# Mutating a minibinder against a TrmB family sugar-binding domain

The target was a TrmB family transcriptional regulator sugar-binding domain-containing protein, possibly represented here by just one domain. Its site combined a helix, several strands and neighboring loops.

Target sequence: MIGPAQPQREQFGVWTVTGREAVAARIDEFIADADDQIVYMAVDELLTDEHLDQLRAAEDRGVDLYIAGISDDVRGQIQETVPSAELFETLWEWRDTPAGSLLITDEETVLVSSLVNGSGGTNEIEETAIWGAGDRNSLVVVLRAIFTWRLGGERAG

Starting minibinder, 85 residues: HEEEEEEEEEEEQQQKNIMILLKIIQKMLRKMVKKGPKISDKFLKALASLLPELVKKSGSANSKKVKKRVMKILKEVKEIEEEQQ

The two are predicted to dock like this:
Amino acid sequence: MIGPAQPQREQFGVWTVTGREAVAARIDEFIADADDQIVYMAVDELLTDEHLDQLRAAEDRGVDLYIAGISDDVRGQIQETVPSAELFETLWEWRDTPAGSLLITDEETVLVSSLVNGSGGTNEIEETAIWGAGDRNSLVVVLRAIFTWRLGGERAG
Amino acid sequence: HEEEEEEEEEEEQQQKNIMILLKIIQKMLRKMVKKGPKISDKFLKALASLLPELVKKSGSANSKKVKKRVMKILKEVKEIEEEQQ
């Protein structure tokens, strides 16, 4: 007899957040709670002054910051506000998608968002995010590994 | 009826976000395979677990697009597992 199929414990802690303000608040919470590392990729219009304040506070705490996806227009502001942050060109083909945010904190919390049309009409732009937390969370494991692989190639060690 | 329309609208938003995530994952998986580092069993198992959950999160009116993309990625995962065994 082939051994019984082991039940797969799908601890799929994927949650959704809808709304520009709600997503921004969740990003602020995750940044504020970070102790070791923040990876943050966003388009310019999603990078608020409050996000910058939180990133500065994280820098003050000694958190390693990796920021990508922003345009040259705001690079100067980022370098003034968080001078220790490592800036990268787009890690993924982010420019070709409905632009949103990617946040990874402490290698164990991940948030991914996109800007989508919110109502049946085309007039409103919503932000919808998916997030997960925990070292064994499947979303965290997948996106952390992809990002770590990408960073390893770009940093060259 | 209004509650149904609101629910369908939310499901459409989630479906679009999930499709974007799936496309990103697929593109990156292919780059990881091409560049040659062995992909860990932990990653492949996590991806195999994540994909069905994303189908469920795309809602009860989930599109065949989400399911088709997921099946494509799962096939790629199985091929990687076989080649790395």
């Amino acid at each position: 007899m082939i051994g019984p199929a082991q039940p797969q414990r799908e601890q799929f802690g994927v949650w959704t957040v809808t709304g520009r303000e709600a997503v921004a608040a969740r990003i602020d919470e995750f940044i504020a709670d970070a102790d070791d590392q923040i990876v943050y990729m966003a388009v310019d219009e999603l990078l608020t002054d409050e996000h910058l304040d939180q990133l500065r506070a994280a820098e003050d705490r000694g958190v390693d910051l990796y920021i990508a996806g922003i345009s040259d227009d705001v690079r100067g502001q980022i370098q003034e506000t968080v001078p220790s942050a490592e800036l990268f060109e787009t890690l993924w083909e982010w420019r070709d998608t409905p632009a949103g945010s990617l946040l990874i904190t402490d290698e164990e919390t991940v948030l991914v968002s996109s800007l989508v049309n919110g109502s049946g009409g085309t007039n409103e732009i919503e932000e919808t995010a998916i997030w997960g937390a925990g070292d064994r969370n499947s979303l965290v494991v997948v996106l952390r590994a992809i990002f770590t692989w990408r960073l390893g190639g770009e940093r060259a060690g | 009826h209004e509650e149904e329309e609101e629910e369908e609208e939310e499901e459409e938003q989630q479906q679009k976000n999930i499709m974007i995530l799936l496309k990103i994952i697929q593109k990156m998986l292919r780059k990881m395979v091409k560049k040659g580092p062995k992909i860990s069993d932990k990653f492949l198992k996590a991806l195999a677990s994540l994909l069905p959950e994303l189908v469920k999160k795309s809602g009860s009116a989930n599109s065949k697009k989400v399911k088709k993309r997921v099946m494509k990625i799962l096939k790629e995962v199985k091929e990687i597992e076989e080649e790395q065994q």

Every structure and binding effect described here was computed, not measured. Each variant was built on the running best and compared with it. Mutated positions belong to the binder, and the residues they contact belong to the target.

## E9A/S49L/E53Q

E9A/S49L/E53Q came out level with the starting design in the prediction. On binder helix 2, Gln53 replaced packing against Phe12 with hydrogen bonds to its backbone and Ser138. Leu49 only grazed Ser138, as serine had, while Ala9 on helix 1 nearly lost Ser119. The start remained the running best.

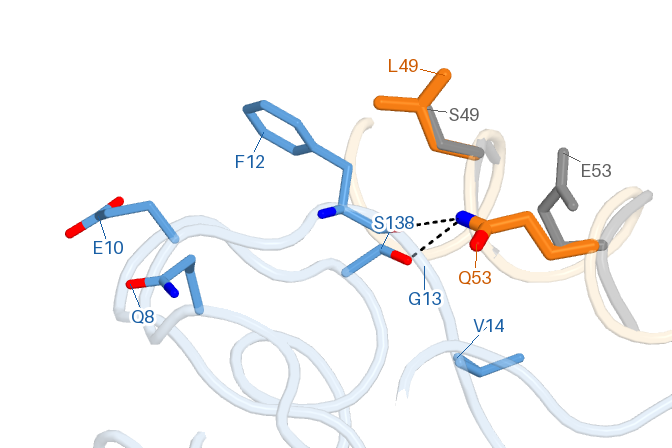
E53Q and S49L near target Phe12 and Ser138, with old side chains gray, new ones orange and target residues blue. The close-ups each come from a single predicted structure, whose polar contacts are dashed; the text goes by what most predictions agree on, which may be fewer bonds.

## L21I/K42R/S49R

L21I/K42R/S49R was a better predicted binder and became the running best. On helix 1, branched Ile21 kept Val112 and exchanged Leu143 for Ile130. On helix 2, Arg42 added a salt bridge and backbone hydrogen bond with Asp135, and Arg49 hydrogen-bonded to Ser138. Arginine's reach suits such polar partners, but any of the three mutations could have helped.

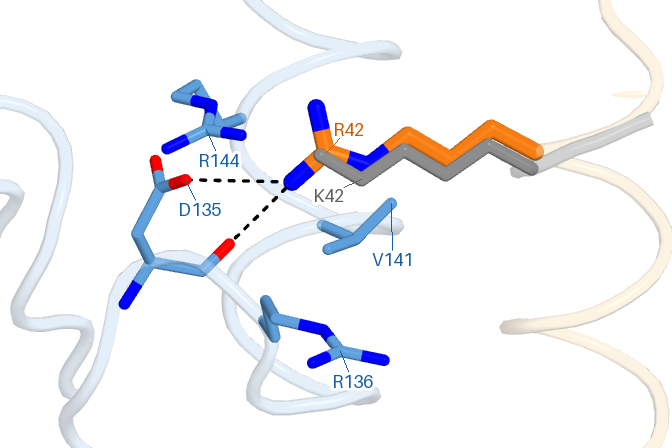
K42R beside target Asp135, Val141 and Arg144.

## M32D/A46G/L50D

With M32D/A46G/L50D, the design fell far behind in the prediction, and no reliable binding arrangement emerged. Met32 had rested on Trp149, Ala46 on Ser138 and Val141, and Leu50 on Leu139 and Val142. Burying charged aspartates against these largely hydrophobic surfaces was probably costly, and glycine may have loosened helix 2.

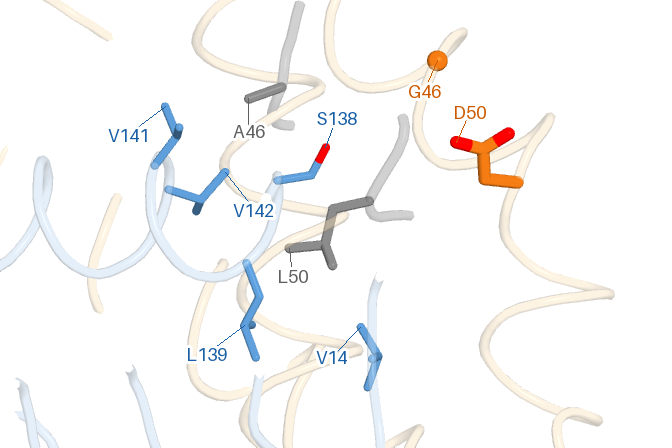
L50D and A46G, overlaid on the earlier design's pose, near target Leu139, Val141 and Val142.

## N17V/L29M/P37A

N17V/L29M/P37A came out ahead in the prediction and was carried forward. On helix 1, Asn17 had hydrogen-bonded to Ser114 and Thr128. Val17 instead packed across those strand residues plus Val112, Ser113 and Ile130, suggesting that a compact nonpolar group suited this patch. Ala37 in the loop also reached Trp149, so the credit could not be assigned. Position 29 still had no persistent contact.

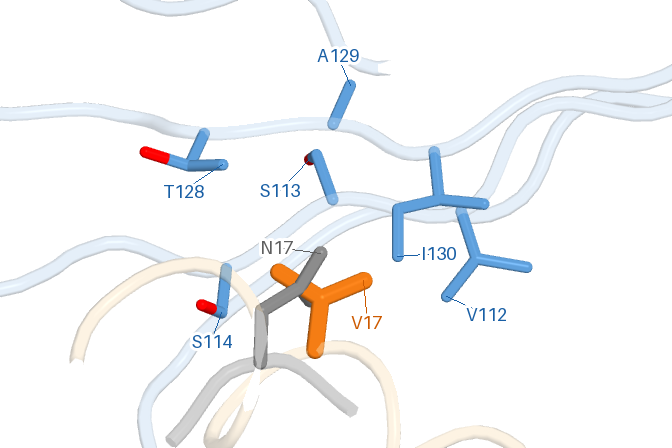
N17V against target Val112, Ser114, Thr128 and Ile130.

## Q14K/K31R/R42Y

Predicted binding was essentially unchanged by Q14K/K31R/R42Y, which was not kept. Lys14 lost glutamine's hydrogen bond to Thr16, and Tyr42 retained Val141 but lost the bonds to Asp135. Position 31, previously just brushing Trp149, now packed against it and formed a salt bridge with Glu154, perhaps compensating.

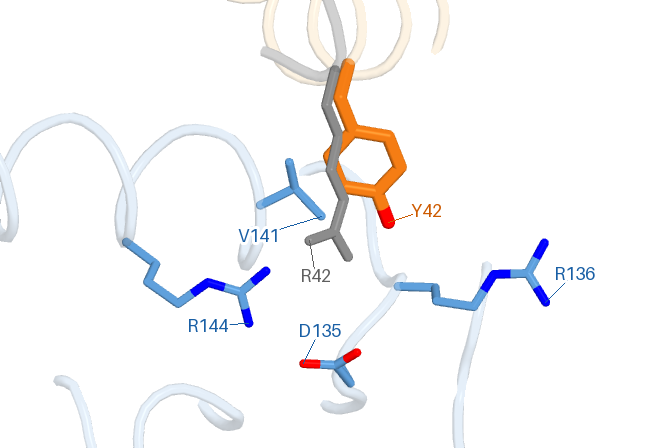
R42Y near target Asp135, Val141 and Arg144.

## K16R/K23P/K35M

K16R/K23P/K35M was a much poorer predicted binder. The three lysines on helix 1 had touched Val116, Trp92 and Trp149, respectively, and none of their replacements held a contact. Proline lacks the backbone hydrogen a helix needs, making Pro23 a plausible, though unisolated, cause.

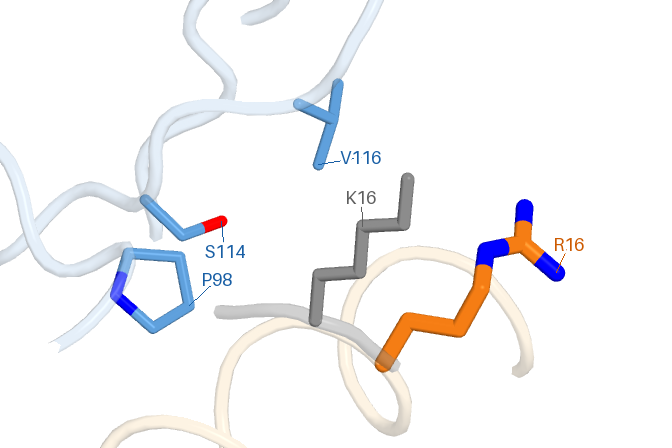
K16R near target Pro98 and Val116.

## Q13K/K23W/A46H

Q13K/K23W/A46H finished about even in the prediction and was set aside. Trp23 spread from Trp92 across the loop from Leu91 to Trp94, and His46 added a hydrogen bond to Ser138. Lys13 reached Glu126 but lost its hydrogen bond to Thr128, while binder Arg42 lost its salt bridge.

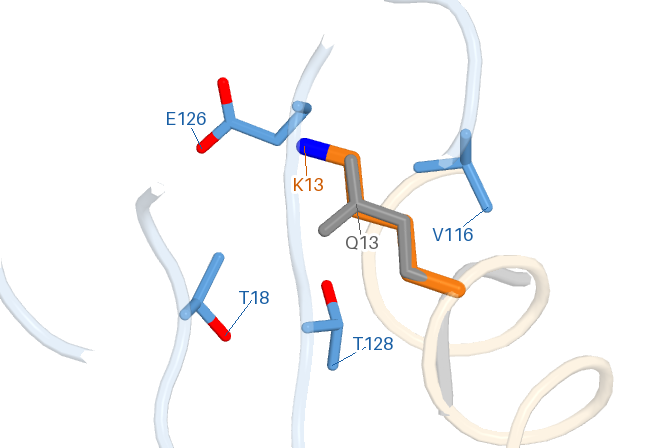
Q13K beside target Val116, Glu126 and Thr128.

## E9Y/Q14R/K16M

E9Y/Q14R/K16M was neither a better nor a poorer predicted binder. Glu9 had scarcely reached the Gly118–Ser119 loop, whereas Tyr9 packed there and hydrogen-bonded to nearby backbone. Met16 added Pro98, and Arg14 gave up the hydrogen bond to Thr16. The running best stood.

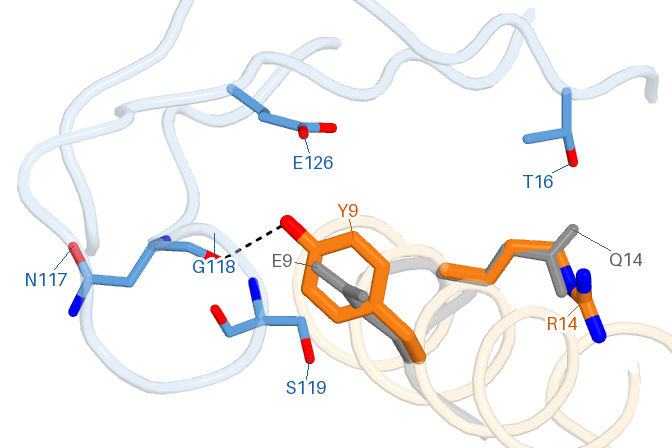
E9Y and Q14R near target Thr16, Gly118 and Ser119.

## I20L/F43Y/L47R

The prediction put I20L/F43Y/L47R far behind. Leu20 kept Ser114 and added Ala99, but on helix 2, Tyr43 lost Ile146 and Arg47 barely reached Val142, where leucine had packed. A hydroxyl and a charge probably suited the target's hydrophobic helix face poorly.

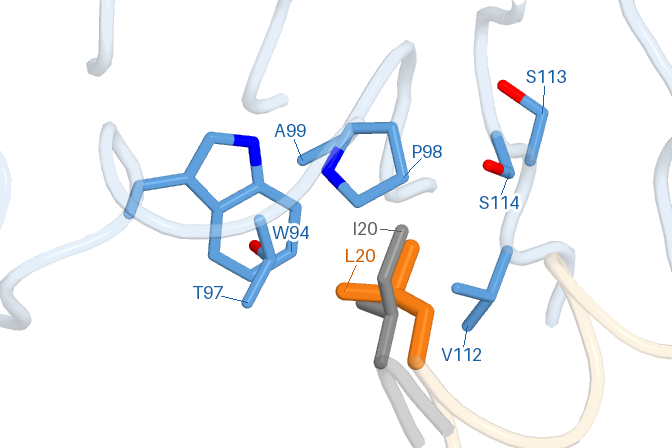
I20L near target Ala99 and Ser114.

## E9H/K16W/A46Y

E9H/K16W/A46Y tied approximately with the running best in the prediction and was not adopted. His9 gained loop packing and a hydrogen bond to Glu126, Trp16 added Pro98, and Tyr46 reached Arg136. Binder Arg42 lost Asp135 and Val141, possibly displaced by the tyrosine one turn away.

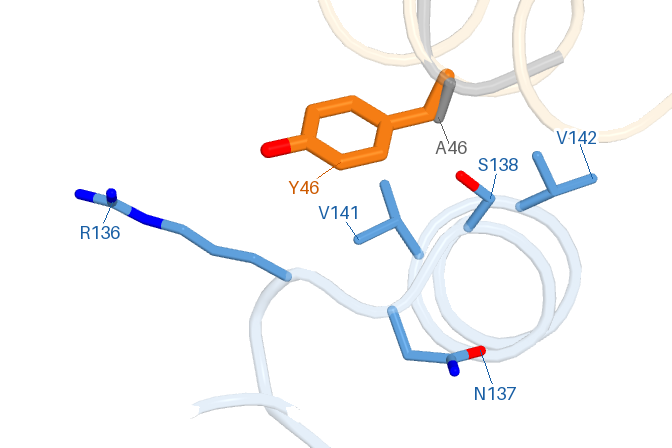
A46Y beside target Arg136, Ser138 and Val141.

## E9Y/K35Y/L54Y

E9Y/K35Y/L54Y proved a far poorer predicted binder. Tyr9 made only glancing contacts, Tyr35 stayed on Trp149, and Tyr54 packed against Val14 more than leucine had. Elsewhere, binder Gln13 lost Val116 and Lys57 lost its hydrogen bond to Val14. These changes did not readily explain so large a drop.

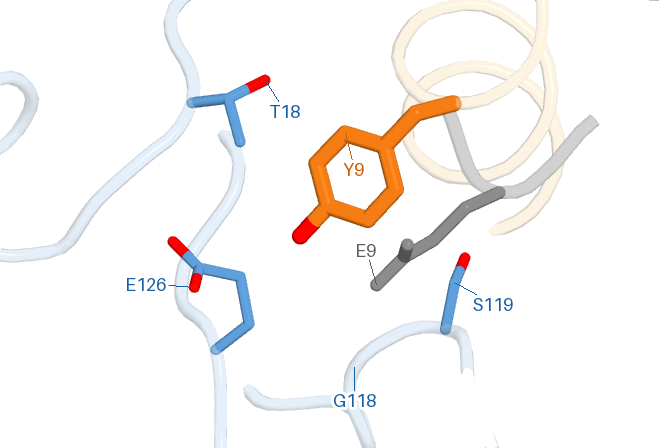
E9Y near target Thr18, Gly118 and Glu126.

## K35W/L47R/K57Q

K35W/L47R/K57Q came out far behind in the prediction, without a dependable pose. Previously, Lys35 had lain against Trp149, Leu47 against Val142, and Lys57 had hydrogen-bonded to the Val14 backbone. This second setback involving Arg47 suggested that charge was unwelcome there, although the other mutations could have contributed.

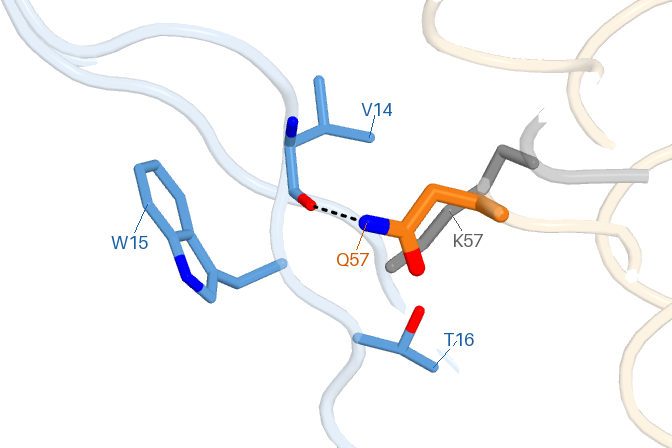
K57Q near target Val14, Trp15 and Thr16.

## I20Y/M28I/K31Y

I20Y/M28I/K31Y made a much poorer predicted binder. On helix 1, Tyr20 extended from Ser114 to the loop around Pro98, and Tyr31 packed on Glu93 and Trp149. Ile28 kept Ile146 and gained Trp92, but lost methionine's contacts with Leu91, Trp149 and Arg150. Its shorter reach, or crowding by Tyr20, may have been responsible.

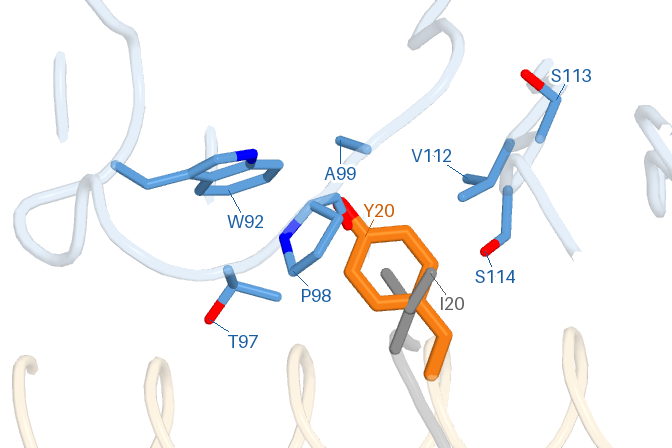
I20Y among target Thr97, Pro98, Val112 and Ser114.

## Q14L/I24F/K31R

Q14L/I24F/K31R left predicted binding about where it was and was not retained. Position 24 on helix 1 moved from Trp92 into a hydrophobic cluster including Leu91, Leu143 and Phe147. Leu14 traded its Thr16 hydrogen bond for packing on Ile130, and Arg31 paired with Glu154 but approached the like-charged Arg150. Lost packing elsewhere may have offset the gains.

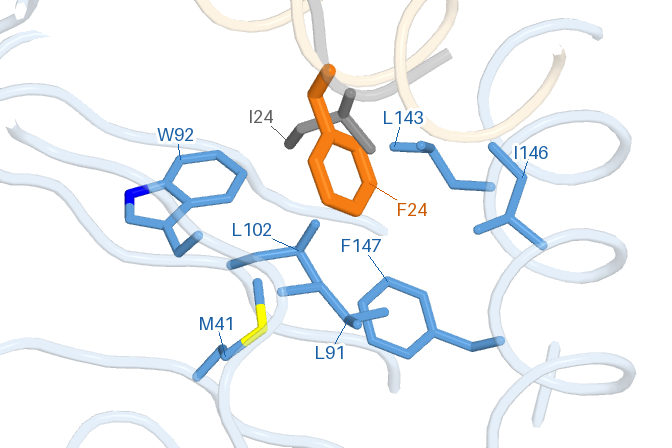
I24F among target Leu91, Leu143, Ile146 and Phe147.

## E9Q/K16R/E53Q

The prediction barely distinguished E9Q/K16R/E53Q from the running best, which stayed. Gln9 gained a hydrogen bond to Ser119, and Gln53 exchanged packing on Gly13 for one to the Phe12 backbone. Arg16 kept Val116, suggesting that K16R alone had not caused the earlier drop.

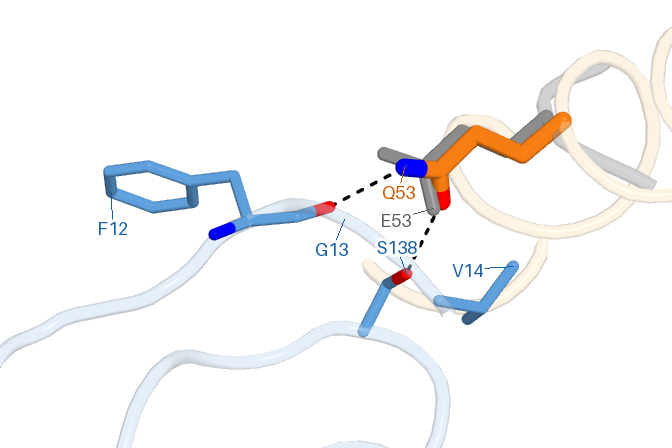
E53Q near target Phe12 and Gly13.

## I24L/F43Q/L47M

I24L/F43Q/L47M was a poorer predicted binder. Leu24 shifted from Trp92 to Leu91 and Leu143, and Met47 preserved the Val142 contact. Gln43 kept only Ala145, losing Val142 and Ile146, so removal of the nonpolar ring was a likely contributor.

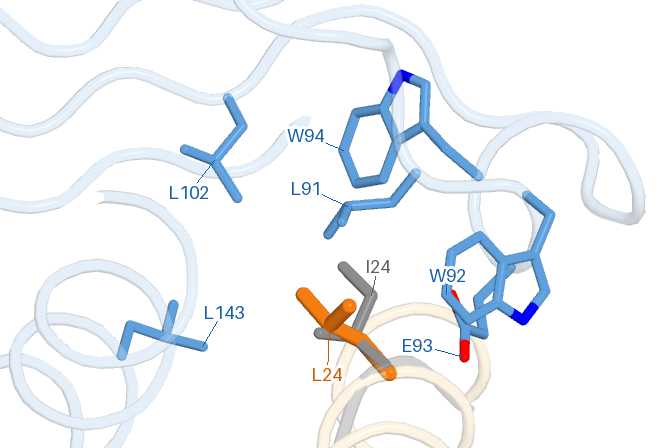
I24L near target Leu91, Trp92 and Leu143.

## The final design and what the target favors

The overall best carried L21I/K42R/S49R and N17V/L29M/P37A. It was a better predicted binder than the start, with a confidently modelled interface.

Final sequence: HEEEEEEEEEEEQQQKVIMIILKIIQKMMRKMVKKGAKISDRFLKALARLLPELVKKSGSANSKKVKKRVMKILKEVKEIEEEQQ

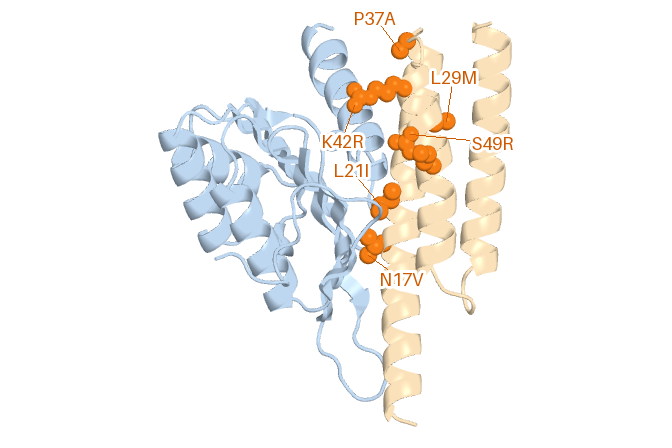
The final complex, with the target pale blue, the binder pale orange and side chains that differ from the start as orange spheres.

Because mutations always came in groups, the preferences at individual positions are inferences. The predictions favored compact nonpolar side chains at binder positions 17 and 21, against the target strands bearing Val112 and Ile130. They also favored hydrophobic cover along the target helix: Phe43, Leu47 and Leu50 around Val142, and long, flexible Met28 and Met32 against Ile146 and Trp149.

Binder Ile20 and Lys35 appeared worth keeping, since every variant replacing either fell far behind in the prediction. Positions 9, 14, 16 and 53 tolerated substitutions, but extra contacts there brought no net predicted gain. Arg42 complemented target Asp135, although several variants lost that salt bridge without falling behind. The predictions argued against charged or polar groups on the hydrophobic face, and against proline or glycine within the binder's contacting helices.